The target is a peptidase S26 domain-containing protein from Actinomycetota.

Target sequence: MATGQPGRRSPVRRFRVVEASMEPTLSPGDGVVAIRSRRARRGEIRVFEHPERPDFWLIKRVDHVRGDRFEAVSDNPGAGAVDSRVFGDVPIAGSYRVVWTVSAGR

Starting binder: QESKKIIAIVYLLALAKANDPEFDIDEFVFDIGGEEVTVRELMKRASLSREELRTFLEELVEITDAELEDEEIERAIDVIEAYRQ

Computed backbone of the complex, before any changes:
């Protein structure tokens, strides 16, 4: 199986919210602009690649930060349990901190 | 405060465009005083010198804890300057 070339992903990316796990904070259809950042802090929202599913990007709230990893939690209490309770702590490296949101329909 | 946020976002989008040729900067607009202003138009209106742009971008890096290389900063400045032509 071929892997992609080693390369540096863009330090600033746009993502579209497609699920309800961050409601009411973010709704499906919202856009976010996020910047790759070396330090995670409790309370921020980050976008990261699912640890076991390539090209499957998740957006979650940072809870506990443990060394070079963080606990990802959903804001929506009705969301499914696809967060750190299922896949464990997430590496900070390669994750993106949300710095701007654009509401759908605007 | 609002102006500083708009400037920071414009520079973040310039970084994105500089590092991804497929990035669609034209989908972003701001409502400023009831006028819809595109990011492209805001880049055209920028009056800052190259040195002033670098200073703002370096400050943005510090505030956001951004993981940026100097080359990525210089490319973002190049993008902004290209829009001013």
């Amino acid at each position: 199986m071929a892997t992609g070339q080693p390369g540096r992903r863009s330090p600033v990316r746009r993502f579209r919210v497609v699920e309800a796990s961050m409601e009411p904070t973010l709704s499906p259809g919202d856009g976010v602009v996020a910047i790759r950042s070396r330090r995670a802090r409790r309370g921020e929202i980050r976008v990261f690649e699912h640890p076991e599913r390539p090209d499957f990007w998740l957006i979650k709230r940072v809870d506990h930060v443990r060394g070079d990893r963080f606990e990802a939690v959903s804001d929506n209490p009705g969301a499914g349990a696809v967060d750190s309770r299922v896949f464990g702590d997430v590496p900070i490296a390669g994750s993106y901190r949300v710095v701007w949101t654009v509401s759908a329909g605007r | 405060q609002e102006s500083k946020k708009i400037i920071a976002i414009v520079y973040l989008l310039a970084l994105a465009k500089a590092n991804d040729p497929e990035f669609d900067i034209d989908e972003f607009v701001f409502d400023i005083g009831g006028e819809e202003v595109t990011v492209r138009e805001l880049m055209k209106r920028a009056s800052l010198s190259r040195e002033e742009l670098r200073t703002f971008l370096e400050e943005l890096v510090e505030i956001t804890d951004a993981e940026l290389e100097d080359e990525e900063i210089e490319r973002a400045i190049d993008v902004i300057e290209a829009y001013r032509q």

All structures and outcomes here are computed predictions, not measurements.

## Round 1

Would swapping the incumbent, the best design so far, for the F28Y/E72A variant improve our hit? No, a large setback is predicted, with no reliable pose. Binder Phe28 lies against target Arg14, Val33 and Trp100, where a hydroxyl may fit poorly. Ala72 cannot keep Glu72's salt bridge to target Arg8. Either could be responsible.

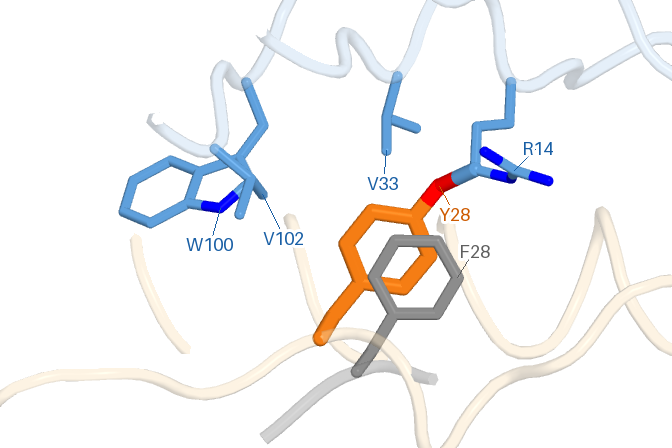
F28Y near target Arg14, Val33 and Trp100, with the old side chain gray, the new orange and the target blue. Each close-up shows one of several predicted models, with close polar atoms joined by dashes; some don't hold up in repeat predictions, and the text doesn't count them.

## Round 2

Should L12D with F30K be avoided? Yes, predicted binding drops sharply and the pose becomes uncertain. Binder Leu12 covers target Val12 and Val99, and Phe30 rests on target Trp100. Burying charges against these nonpolar groups is probably costly.

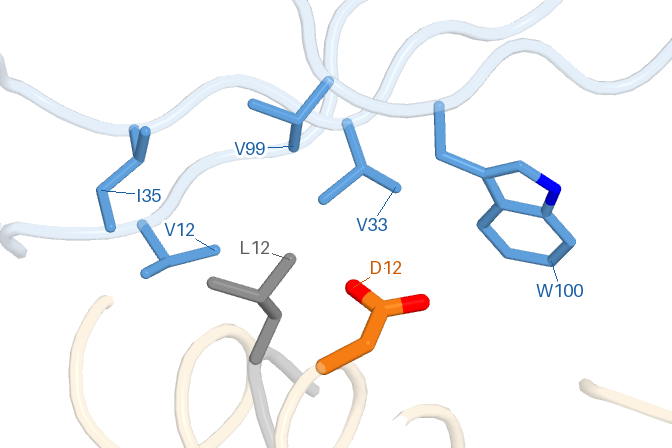
L12D, laid onto the earlier pose, near target Val12 and Val99.

## Round 3

Are L13F and A16G worth making? Probably, yes: a gain in binding is predicted, and both carry forward. In the binder's first helix, Phe13 keeps leucine's contact with target Val33, while Gly16 nearly loses target Val12. Binder Leu12 now reaches Val33, and Phe23 reaches Val12, suggesting that the pair lets neighbouring side chains settle closer.

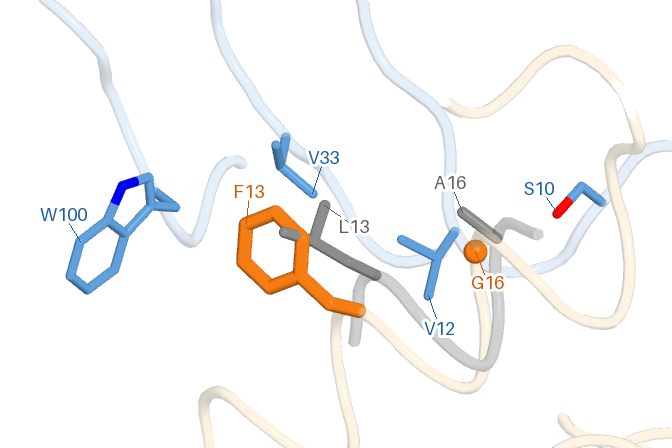
L13F and A16G near target Val12, Val33 and Trp100.

## Round 4

If the incumbent acquires N19F, M43I, A66L and E67D, which way would binding move? Upward, the prediction says, so all four stay. The shorter loop residue Asp67 keeps its salt bridge to target Arg36 and adds a salt bridge and backbone hydrogen bond with target Arg8. Phe19 offers more nonpolar surface to target Ser10 and Pro11, as Leu66 does to Ile35; Ile43 has no lasting contact. Binder Leu12 shifts from the valines to target Ile35, while Phe13 gains target Trp100 and Ile9 gains target Val99. No single mutation can claim the credit.

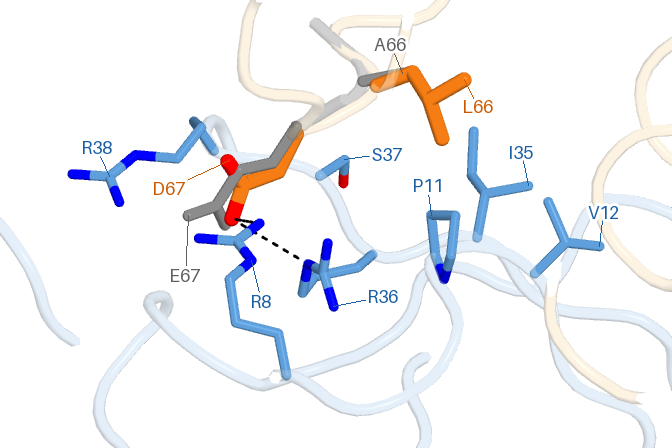
E67D and A66L near target Arg8, Ile35 and Arg36.

## Round 5

Would the L12K/E27P variant improve on the incumbent? No, it is modelled as a major setback, without a dependable pose. Lysine puts charge where binder Leu12 meets target Ile35, and proline removes Glu27's salt bridge to target Arg14. Both plausibly hurt.

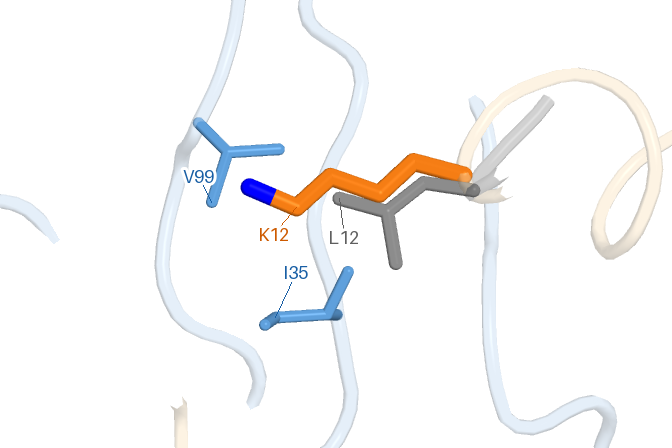
L12K near target Ile35 and Val99.

## Round 6

Should F13H with L15Y be avoided? Yes, computed binding falls steeply, and no trustworthy pose emerges. Histidine is more polar than binder Phe13 and may suit target Val33 and Trp100 less well. Leu15 only grazes target Val12, so tyrosine's role is unclear.

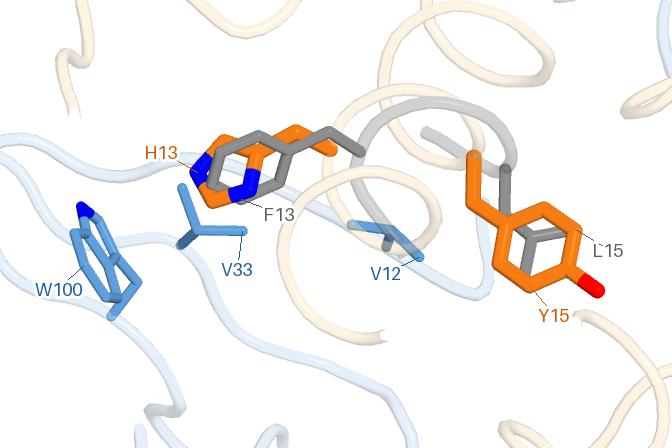
F13H and L15Y near target Val12, Val33 and Trp100.

## Round 7

What about I9M with E59R: worth it? Probably, since binding is predicted to rise, and both join the incumbent. Binder Met9 touches target Val99 and Trp100 just as isoleucine does, and helix position 59 stays clear of the target. Flexible methionine may fit better, but the contacts do not explain the gain.

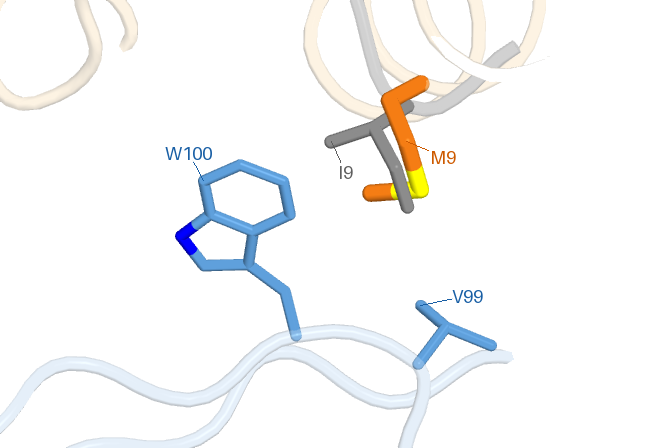
I9M near target Val99 and Trp100.

## Round 8

Suppose the incumbent takes L66F and D67E: where does binding go? Far downward, in the prediction. Phe66 adds contacts with target Val12 and Arg38, but Glu67 loses target Arg8 and the salt bridge to Arg38. Binder Phe28 also leaves target Trp100. The same charge on a longer side chain seems to fit less well, though the bulky ring may contribute.

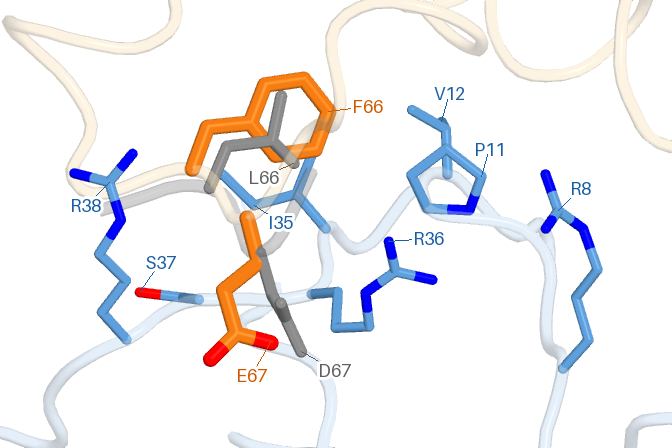
D67E and L66F near target Arg8, Val12, Arg36 and Arg38.

## Round 9

Would switching to F13V, E27D, D67R and E69R improve our hit? No, a severe setback is predicted, with the pose unresolved. Binder Asp67 and Glu69 both pair with target Arg8, and Asp67 also with Arg36 and Arg38, so arginines here should be repelled. Val13 and Asp27 also offer less reach toward target Trp100 and Arg14, respectively.

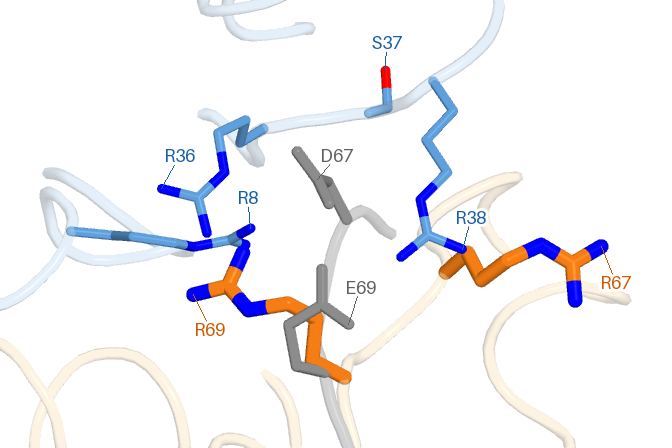
D67R and E69R, laid onto the earlier pose, near target Arg8, Arg36 and Arg38.

## Round 10

Should the combination F13L, F23R, E27R and L66Q be avoided? Yes, modelled binding collapses, leaving no credible pose. Binder Phe23 spans target Val12, Arg13, Arg14 and Val33, and Glu27 pairs with Arg14, so both new arginines would probably face like charges. Leu13 gives up an aromatic ring, and Gln66 brings polarity to target Pro11 and Ile35.

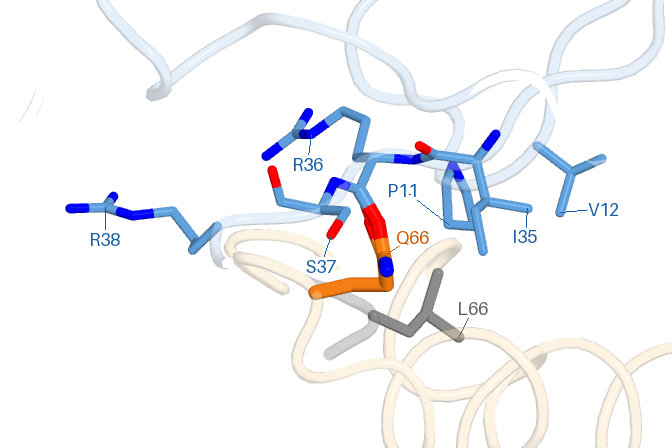
L66Q near target Pro11 and Ile35.

## Round 11

Is L15I with L68I worthwhile? Not for binding: little change is expected, and the incumbent stays. Ile15 sits more firmly on target Val12, Ile68 keeps target Pro11, and binder Leu66 gains a backbone hydrogen bond with target Arg38. Similar nonpolar side chains apparently serve about equally.

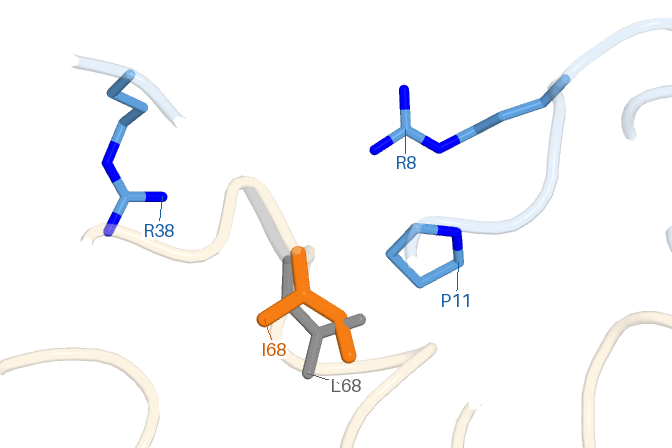
L68I near target Pro11 and Arg38.

## Round 12

With M9F, L15M, E27W and D65L, which direction would binding take? Steeply downward, most likely, and the predicted pose is unreliable. Binder Glu27 and Asp65 form salt bridges with target Arg14 and Arg41, which neither replacement can do. Phe9 might also crowd target Val99 and Trp100, while position 15 has little contact to lose.

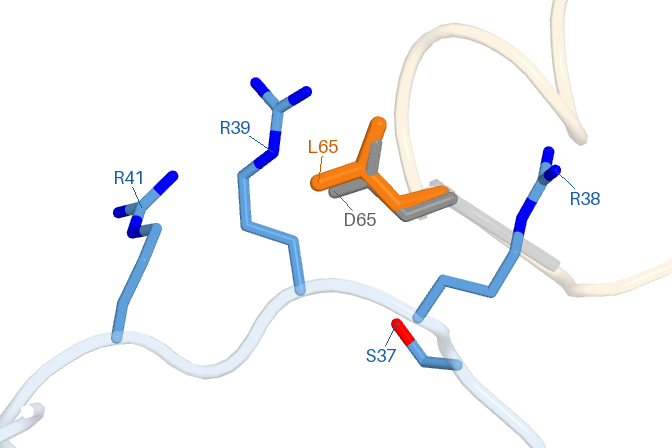
D65L near target Arg38, Arg39 and Arg41.

## Round 13

Would trading the incumbent for F30Y/E69P help? No, the prediction is a large setback. Tyr30, on a binder strand, still meets target Trp100, but Pro69 loses the salt bridge to target Arg8. Binder Asp67 also loses its backbone hydrogen bond with Arg8, and Leu68 leaves target Pro11, suggesting that proline distorts the loop.

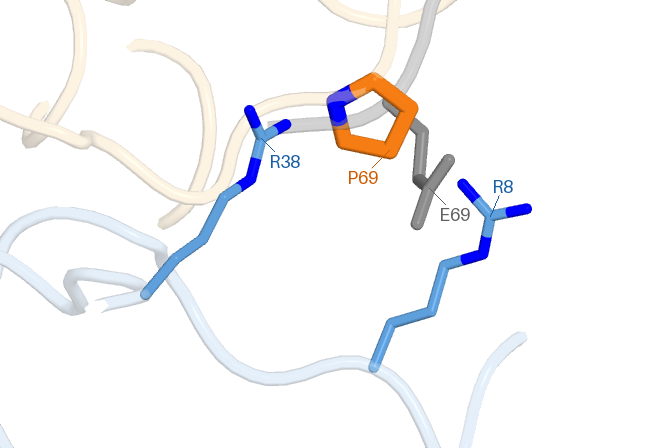
E69P near target Arg8 and Arg38.

## Round 14

Should I6T with L68V be avoided? Not necessarily; the pair is predicted to be neutral and is not kept. Binder position 6 has no persistent target contact, and Val68 still covers target Pro11. New backbone hydrogen bonds to target Arg38, and binder Thr64's contact with target Ile35, bring no evident benefit.

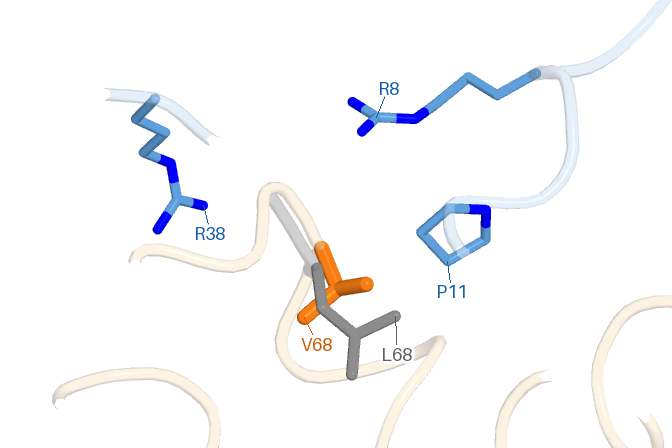
L68V near target Pro11 and Arg38.

## Round 15

Are L12F and F13I worth a try? Probably not; binding is predicted to fall. Phe12 keeps target Ile35 and adds Val99, but Ile13 loses both Val33 and Trp100 on the target. Moving the ring one position along the helix apparently fails to compensate.

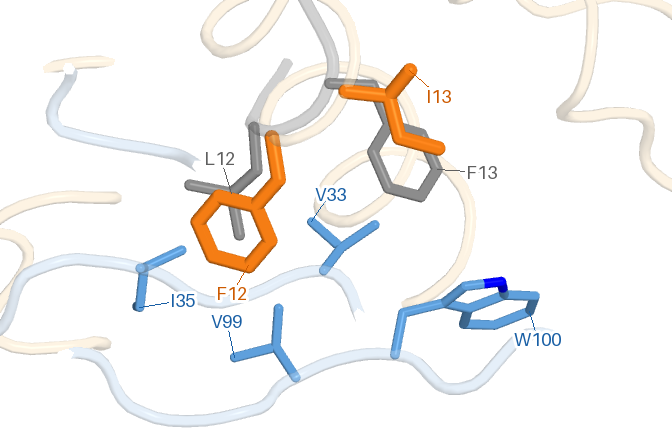
L12F and F13I near target Val33, Ile35, Val99 and Trp100.

## Round 16

If Q1H, V10A, T64M and L68I are introduced, how would binding respond? It would decline, by the computation. Met64 retains a backbone hydrogen bond with target Arg97 and adds contact with Ile35, while Ile68 trades target Pro11 for a backbone hydrogen bond with Arg38. Binder positions 1 and 10 stay off the target. The contacts offer no clear cause.

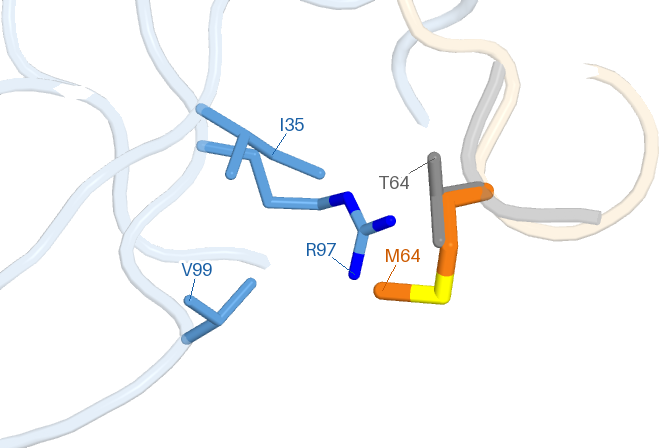
T64M near target Ile35 and Arg97.

## Round 17

Would the S47R, L53N, D67E and L68V variant be a better hit? No, a heavy setback is predicted. Glu67 again loses target Arg8 and the Arg38 salt bridge, Val68 only brushes target Arg8 and Pro11, and binder Phe23 leaves target Val33. New contacts with target Val12 and Arg14 do not make up for this. Glu67 is a repeat suspect, although Asn53, away from the interface, might destabilize its helix.

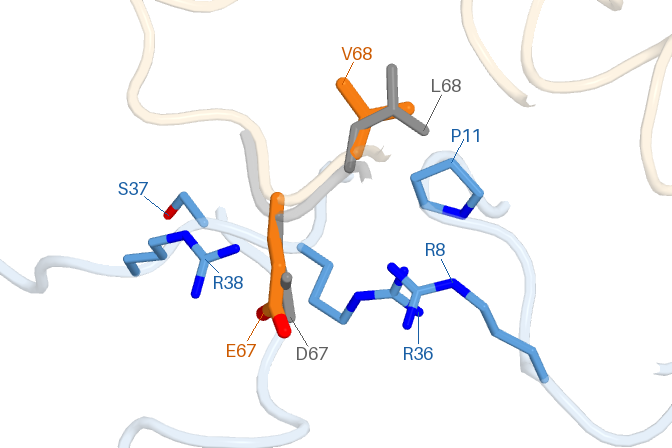
D67E and L68V near target Arg8, Pro11, Arg36 and Arg38.

## Round 18

Should D20E, F23L, D65G and D67G together be avoided? Yes, expected binding plunges, with no convincing pose. The glycines remove salt bridges to target Arg8, Arg36, Arg38 and Arg41 and probably loosen the binder loop. Leu23 also lacks the ring that spans target Val12 to Arg14; position 20 has no stable contact to lose.

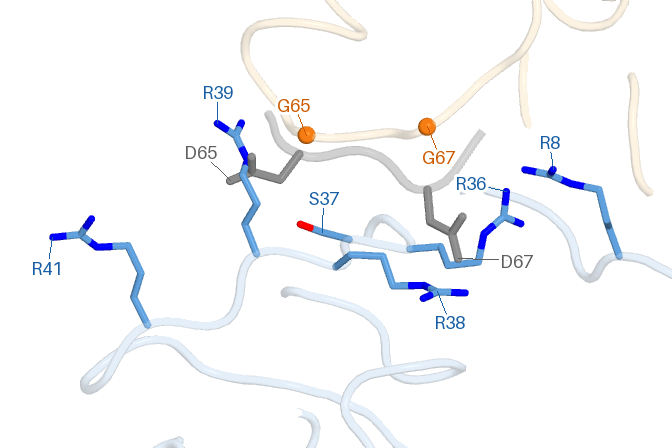
D67G and D65G near target Arg8, Arg36, Arg38 and Arg41.

## Round 19

Is M9I with D20Y worth making? Probably not; a large fall in binding is predicted. Ile9 still touches target Val99 and Trp100, and Tyr20 just skims target Ser10. The contacts leave the drop unexplained, though it agrees with round 7 in favouring methionine.

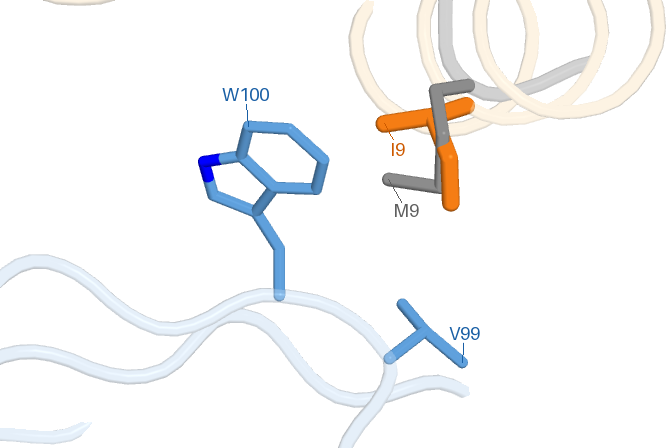
M9I near target Val99 and Trp100.

## What the target wants

The best design comes from round 7 and carries I9M, L13F, A16G, N19F, M43I, E59R, A66L and E67D. It is predicted to bind far better than the start, with a confidently modelled interface.

Final binder: QESKKIIAMVYLFALGKAFDPEFDIDEFVFDIGGEEVTVRELIKRASLSREELRTFLERLVEITDLDLEDEEIERAIDVIEAYRQ

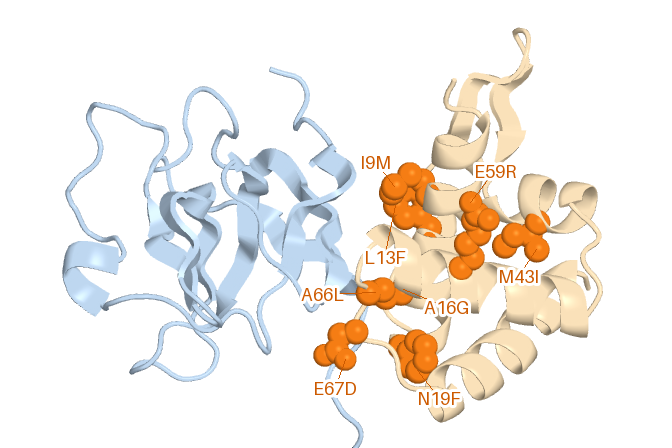
The final complex, with the target pale blue, the binder pale orange and side chains that differ from the start as orange spheres.

The predictions favor nonpolar side chains over the target's strands: binder Met9 on Val99 and Trp100, Leu12 on Ile35, Phe13 and Phe28 on Val33 and Trp100, Phe30 on Trp100, and Phe23 across Val12 to Arg14. Binder Phe19, Leu66 and Leu68 cover target Pro11, with position 68 tolerating isoleucine or valine in some combinations.

They also favor acids facing the target's arginines: binder Glu27 for Arg14, Asp65 for Arg41, Glu69 and Glu72 for Arg8, and especially the short Asp67 for Arg8, Arg36 and Arg38. The backbone at binder positions 65 and 67 also hydrogen-bonds to the target's backbone.

Variants are predicted to fare poorly when they put charge on the nonpolar patch, replace Phe13, lengthen Asp67, remove or reverse these acids, or add proline or glycine to the acidic loop. Because mutations always come in groups, each preference remains an inference.